Client: The target is the exodeoxyribonuclease 7 small subunit from Myxococcia: MGQHQSPQTFDESTASFEQVLERLQGVVERLESGELKLEESLAAFEEGIRLARAGERRLDEVERRVEQLLSSGDTLETRALVEKEP

The starting minibinder is: MLEELAEKLRELKEGRKEDAAEVIEKYEELEENGEDPDDSEEAIEIRREMAEVLARIDTKLSKLLAELFNQ

Predicted complex (target, then binder):
């Protein structure tokens, strides 16, 4: 149904945190190579920023889940179900 | 430990947004001034700054990952 147009989920669904960092490092190397023109460098920079945000999101999700478990400890699973299935 | 991770991650996000906005603003100023974007010293410096910003982010994310799983 939306499978024909899901380009943004490709990177997140196929990339572990480690793979995100590897791709980010590759963008840095391309920028440092001097092979890119300025417009190409901006596009690569924007891709690097998207990769950075993906890594940050993964860390944020882990931290948030652990914090919720430590803070609440009781009906946490029930609350998560309510939020996912409104 | 989790409080330190959350604080470091927040600082990383804020730094990323600030550094990226600064780089993009310099890029836009270069285009508005009509300078040759590939040959000017400003263009060369902007490309270098792009690489430096991303390298810093990569390093910080790698350190946070190491802290999460090794401590």

Consultant: All structures and binding outcomes here are computed predictions, not measurements.

Client: The first mutant changes binder Leu9 to Ala, Ala20 to Ile, Ala43 to Asn and Met50 to Phe. Leu9 touches target Glu56, Leu59 and Asp60; Met50 touches target Leu31, Ser41, Leu42 and Phe45. Does binding go down?

Consultant: Yes, predicted binding falls far below the starting design, our reference. Phe50 keeps the same partners and Ile20 adds target Ile49, but Ala9 loses steady contact. That loss, or crowding by Phe50, may be responsible.

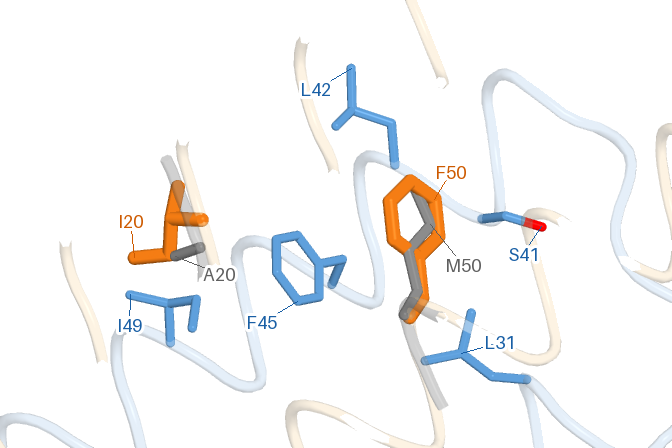
Met50 to Phe and Ala20 to Ile near target Leu31, Phe45 and Ile49, with old side chains gray, new ones orange and target residues blue. Only one of the repeated predictions is pictured each time, with dashes for its possible hydrogen bonds; the text goes by what most predictions agree on, which may be fewer bonds.

Client: Is Leu9 to Met, Met50 to Ile and Leu64 to Glu an improvement or a regression? Leu64 rests on target Leu59.

Consultant: A large predicted regression, with no reliable binding pose. Branching at 50 or charge at 64 may disturb nonpolar packing.

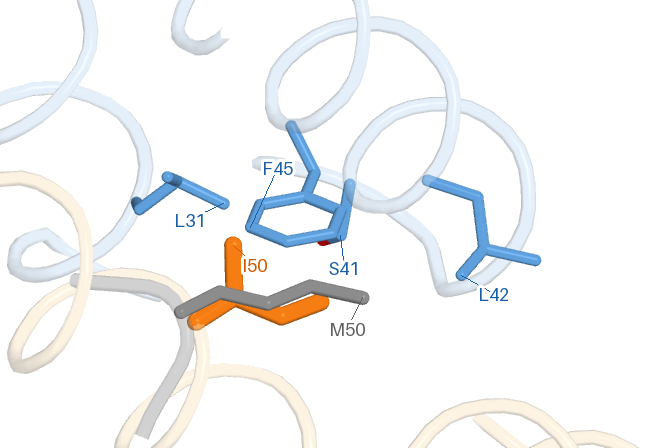
Met50 to Ile beside target Leu31, Ser41, Leu42 and Phe45.

Client: Take Leu9 to Asp, Met50 to Tyr, Ala51 to Lys and Leu54 to Trp. Leu54 sits against target Leu24, Phe45, Gly48 and Ile49. Binding stays about equal: true or false?

Consultant: False; modelled binding is far worse and the placement uncertain. The rings may be too bulky, and Asp9 would face target acids.

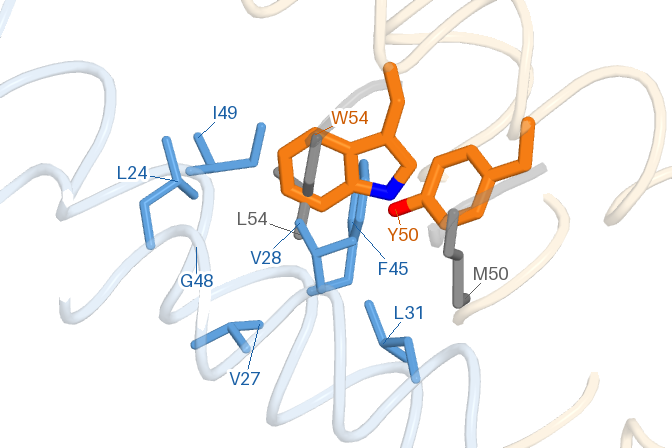
Leu54 to Trp and Met50 to Tyr, overlaid on the reference pose, near target Leu24, Leu31 and Phe45.

Client: Which way do Leu9 to Lys, Ala20 to Arg and Leu65 to His move binding? Ala20 touches target Phe45, and Leu65 target Phe17.

Consultant: Upward in the predictions, making this the reference. Lys9 forms salt bridges with target Asp60 and Glu63. Arg20 bridges to target Glu46 while lying against Phe45 and Ile49, and His65 meets target Phe17 and Leu59. Complementing the acids probably helps, though no mutation is isolated.

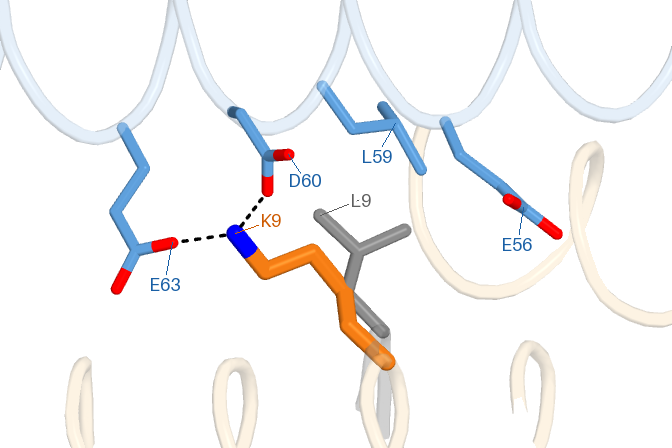
Leu9 to Lys among target Glu56, Leu59, Asp60 and Glu63.

Client: Do Val23 to Leu, Leu61 to Arg and Leu64 to Phe leave binding intact? Val23 touches target Phe45; Leu61 touches target Phe17, Leu21 and Glu56.

Consultant: No, they severely impair predicted binding, and no convincing complex emerges. Burying Arg61's charge among nonpolar residues is a plausible cause.

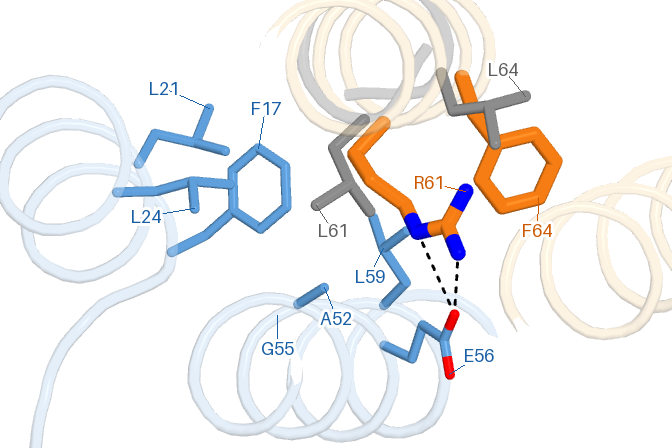
Leu61 to Arg and Leu64 to Phe near target Phe17, Leu21 and Leu59.

Client: Do Tyr27 to Phe, Glu31 to Lys, Arg47 to Ile and Asp58 to Leu strengthen binding? On the target, Tyr27 touches Leu38 and Leu42, Arg47 touches Ser41, and Asp58 touches Leu24; Glu31 has no steady partner.

Consultant: Yes, predicted binding strengthens, and this becomes the reference. Ile47 adds target Leu31 and Leu38, Leu58 adds target Leu21 and Gln25, and Lys31 pairs with target Glu39. Phe27 keeps the same neighbors. Nonpolar side chains likely suit these leucine-rich patches better than charges.

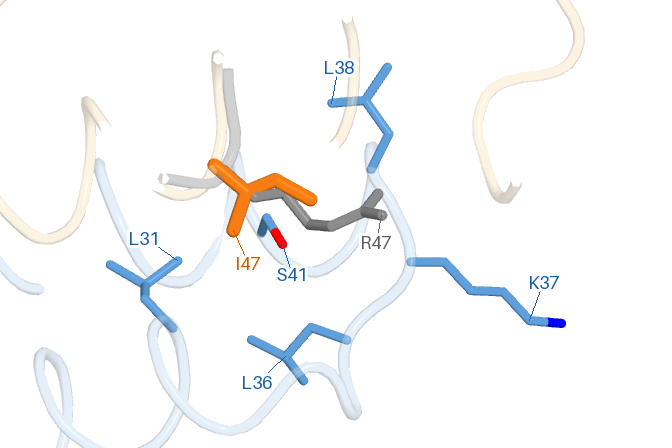
Arg47 to Ile beside target Leu31, Leu38 and Ser41.

Client: After Leu30 to Phe, Asp38 to Asn and Leu61 to Ile, does binding drop? Leu30 touches target Leu38, and binder Asp38 touches target Lys37.

Consultant: No, it is predicted to stay level, so the reference stands. Phe30 keeps its partner, Asn38 disengages, and Ile61 meets target Phe17, Ala52 and Leu59, apparently an adequate substitute for leucine.

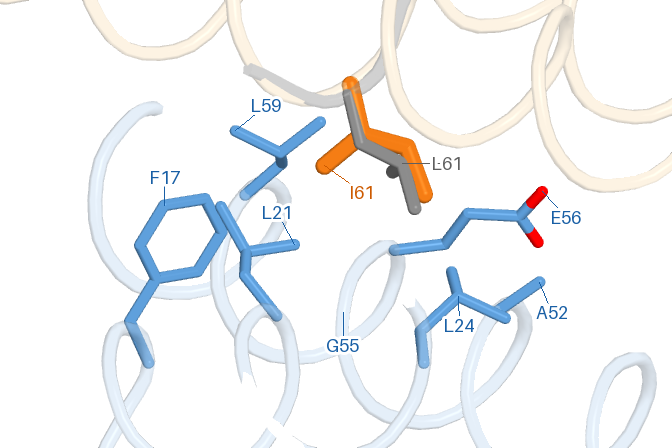
Leu61 to Ile near target Phe17, Ala52 and Leu59.

Client: Is Lys9 to Gly, Leu58 to Met, Leu61 to Glu and Leu64 to Lys a gain or a setback? Those leucines cover target Phe17, Leu21, Leu24 and Leu59.

Consultant: A large computed setback. Gly9 loses the bridges to target Asp60 and Glu63, although Lys64 picks them up. Glu61 loses target Phe17 and Leu21, suggesting that salt bridges cannot make up for poorer nonpolar packing.

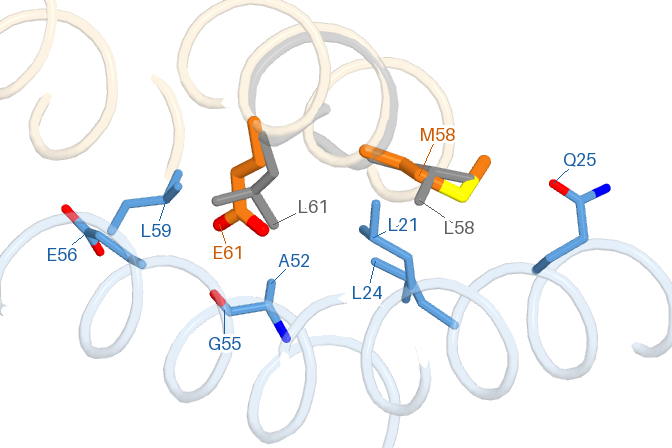
Leu61 to Glu and Leu58 to Met near target Leu21, Leu24 and Leu59.

Client: Consider Glu3 to Leu, Ala43 to Arg, Ile57 to Asp and Leu61 to Glu. Ala43 touches target Leu38, and Ile57 grazes target Ile49 and Ala52. This matches the reference: true or false?

Consultant: False; expected binding is much weaker. Arg43 gains a hydrogen bond to the backbone of target Leu36, but Asp57 and Glu61 put acids by nonpolar surface, probably at a greater cost.

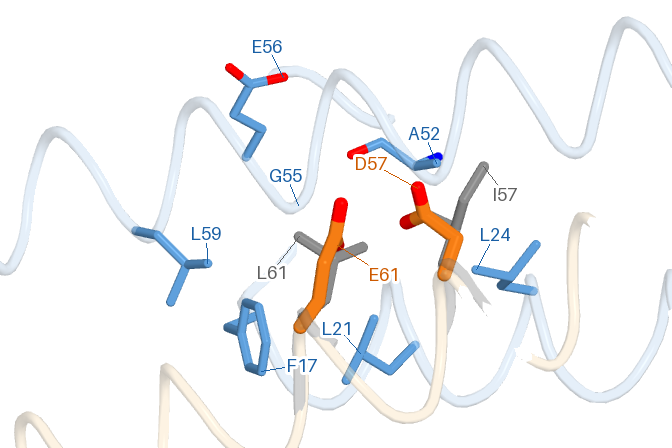
Leu61 to Glu and Ile57 to Asp near target Phe17, Ala52 and Leu59.

Client: Where do Lys13 to His, Ala43 to Phe, Met50 to Tyr and Leu54 to Phe take binding? Lys13 forms a salt bridge with target Asp60.

Consultant: Sharply downward in the model, without a trustworthy pose. Rings at 50 and 54 may overfill the space around target Phe45.

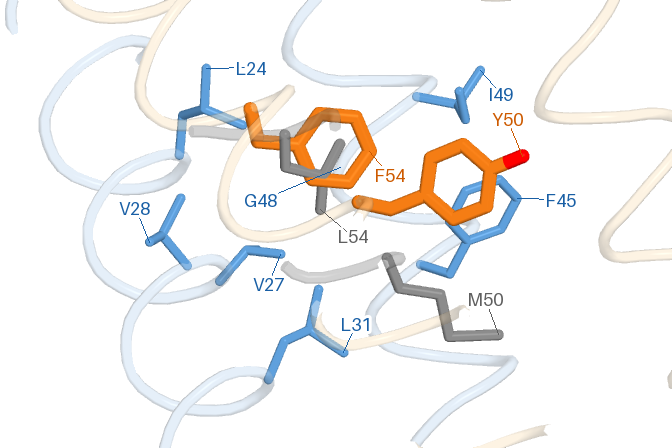
Leu54 to Phe and Met50 to Tyr near target Leu24, Leu31 and Phe45.

Client: Is binding preserved with Lys13 to Ile, Leu30 to Pro, Pro37 to Gly and Leu54 to Tyr? Leu30 and Pro37 both touch target Leu38.

Consultant: No, predicted binding suffers badly, and the contacts are uncertain. Proline could disrupt the binder's first helix, and Tyr54 may not fit.

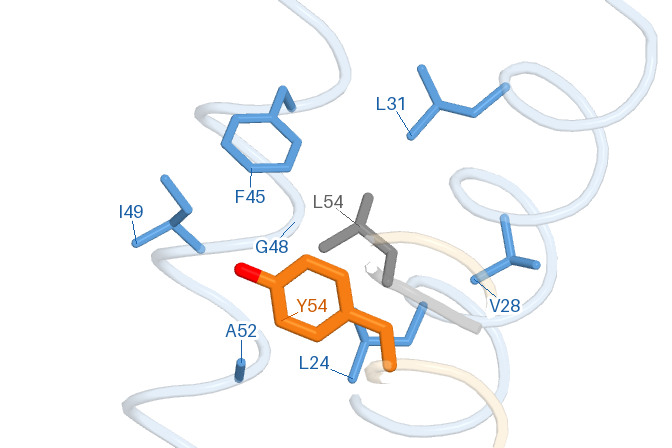
Leu54 to Tyr near target Leu24, Phe45, Gly48 and Ile49.

Client: Do Lys9 to Leu, Arg20 to Ala and His65 to Leu tighten binding? Lys9 pairs with target Asp60 and Glu63, and Arg20 with target Glu46.

Consultant: No, modelled binding weakens. These restored starting residues still contact the target, but the salt bridges vanish, supporting the idea that the charges help.

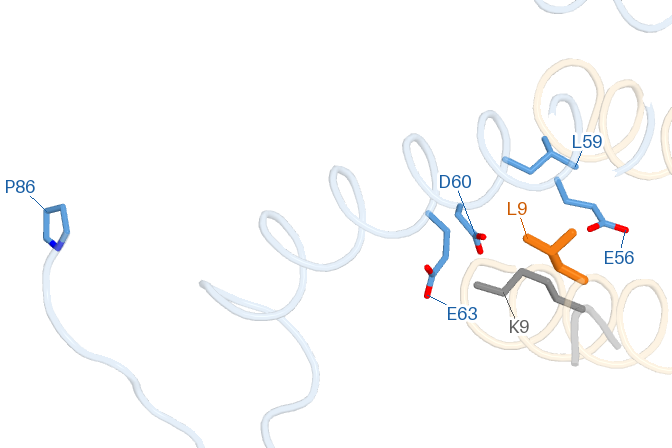
Lys9 to Leu among target Glu56, Leu59, Asp60 and Glu63.

Client: With Leu2 to Val, Ala6 to Trp, Arg20 to His and Pro37 to Met, does binding fall? Leu2 touches target Val66, Glu67 and Leu70; Ala6 only brushes target Glu63.

Consultant: No, predicted binding holds level, and the reference stays. Val2 and Met37 lose contact, while Trp6 reaches target Val62, Glu63 and Val66, and His20 hydrogen-bonds to target Glu46. Gains and losses may cancel.

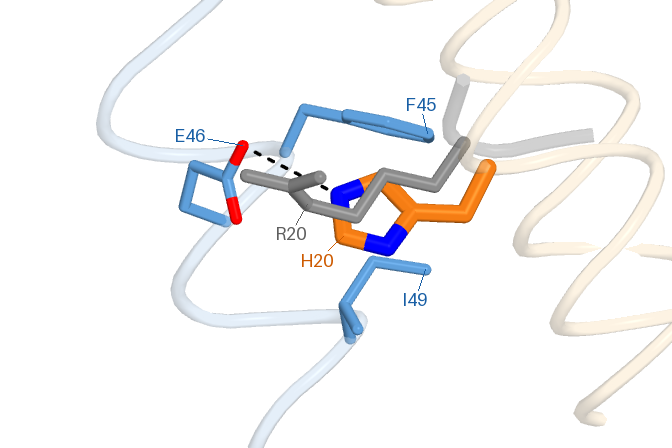
Arg20 to His beside target Phe45, Glu46 and Ile49.

Client: Is Lys9 to Asn, Lys13 to Asn, Arg20 to Leu and Leu61 to His better or worse? The three basic residues all pair with target acids.

Consultant: Far worse by prediction, with no dependable pose. Removing those charges while making position 61 more polar probably undermines both kinds of contact.

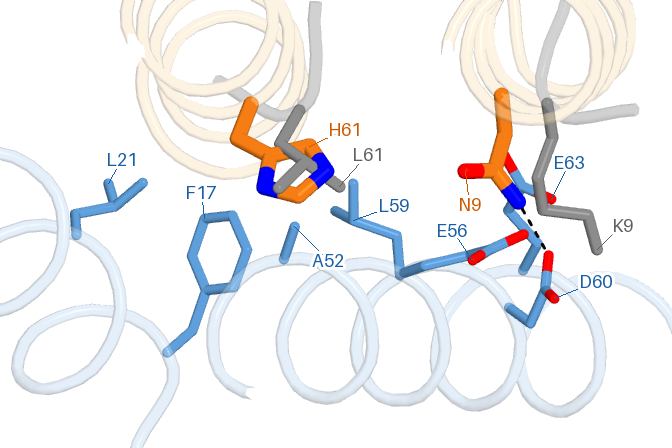
Leu61 to His and Lys9 to Asn near target Phe17, Leu59, Asp60 and Glu63.

Client: Take Lys13 to Ala, Arg16 to Met, Ile46 to Thr and Leu61 to Met. Arg16 lies along target Ile49 and Arg53 and bridges to Glu56. Binding is about unchanged: true or false?

Consultant: False; computed binding is weaker. Both methionines retain packing, but positions 13 and 16 lose their salt bridges, which may explain the decline.

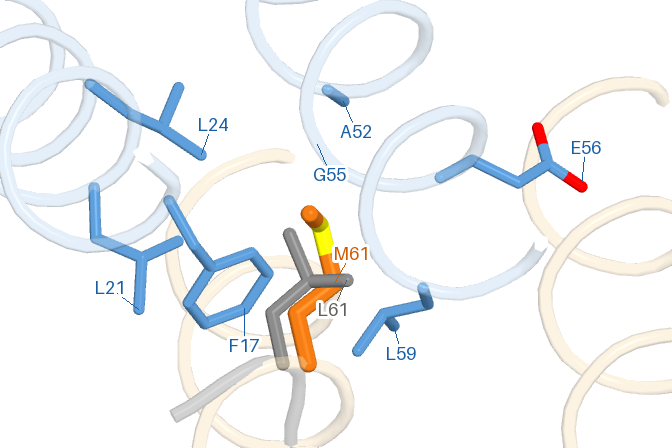
Leu61 to Met near target Phe17, Leu21, Ala52 and Gly55.

Client: In what direction, if any, do Phe27 to Tyr, Leu30 to Ala, Glu32 to Ala and Phe69 to Leu move binding? Phe27 and Leu30 touch target Leu38; the others lack steady partners.

Consultant: Upward, the predictions say, so this becomes the reference. Tyr27 keeps the same partners, Ala30 and Ala32 have none, and Leu69 grazes target Val62. Binder Ile46 now meets target Leu38. These small shifts do not clearly explain the gain.

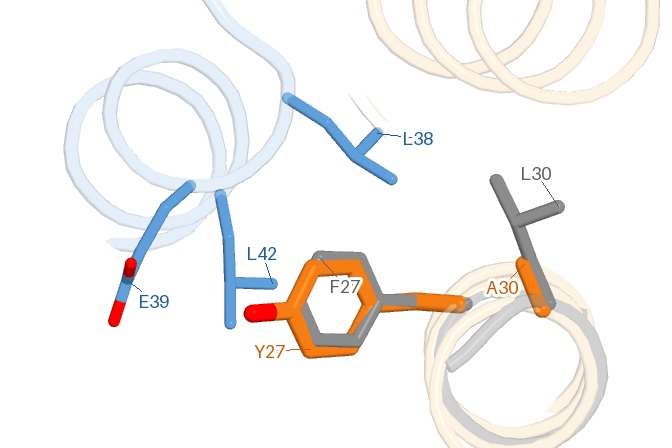
Phe27 to Tyr and Leu30 to Ala near target Leu38, Glu39 and Leu42.

Client: Which design is best overall?

Consultant: That last mutant, predicted to bind far better than the start: MLEELAEKKRELKEGRKEDRAEVIEKYEEAKANGEDPDDSEEAIEIIREMAEVLARILTKLSKLHAELLNQ

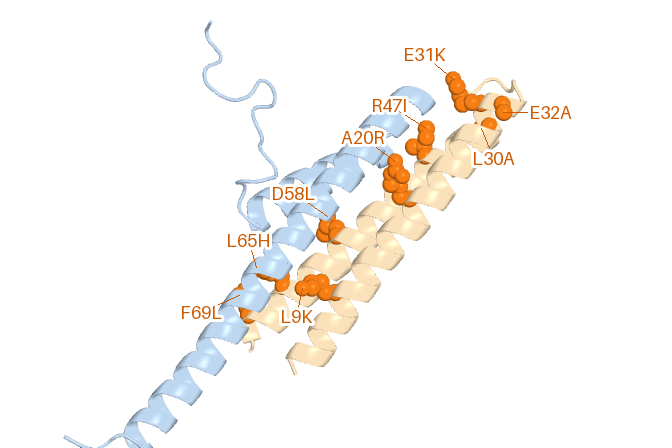
The final complex, with the target pale blue, the binder pale orange and side chains that differ from the start as orange spheres.

Client: What does this target want from a binder?

Consultant: The predictions favor nonpolar, nonaromatic side chains along the binder's second helix: Ile47, Met50, Leu54, Leu58, Leu61 and Leu64. These cover the target's leucines, Phe17 and Phe45, and isoleucine appears tolerable at 61.

On the first helix, they favor positive charges: Lys9, Lys13, Arg16 and Arg20, facing target Glu46, Glu56, Asp60 and Glu63. Either Tyr or Phe at binder position 27 covers target Leu38 and Leu42.

They disfavor rings at binder positions 50 and 54, charged or polar residues at 61, and stripping away the salt bridges. Because mutations come in groups, each single-position preference remains an inference.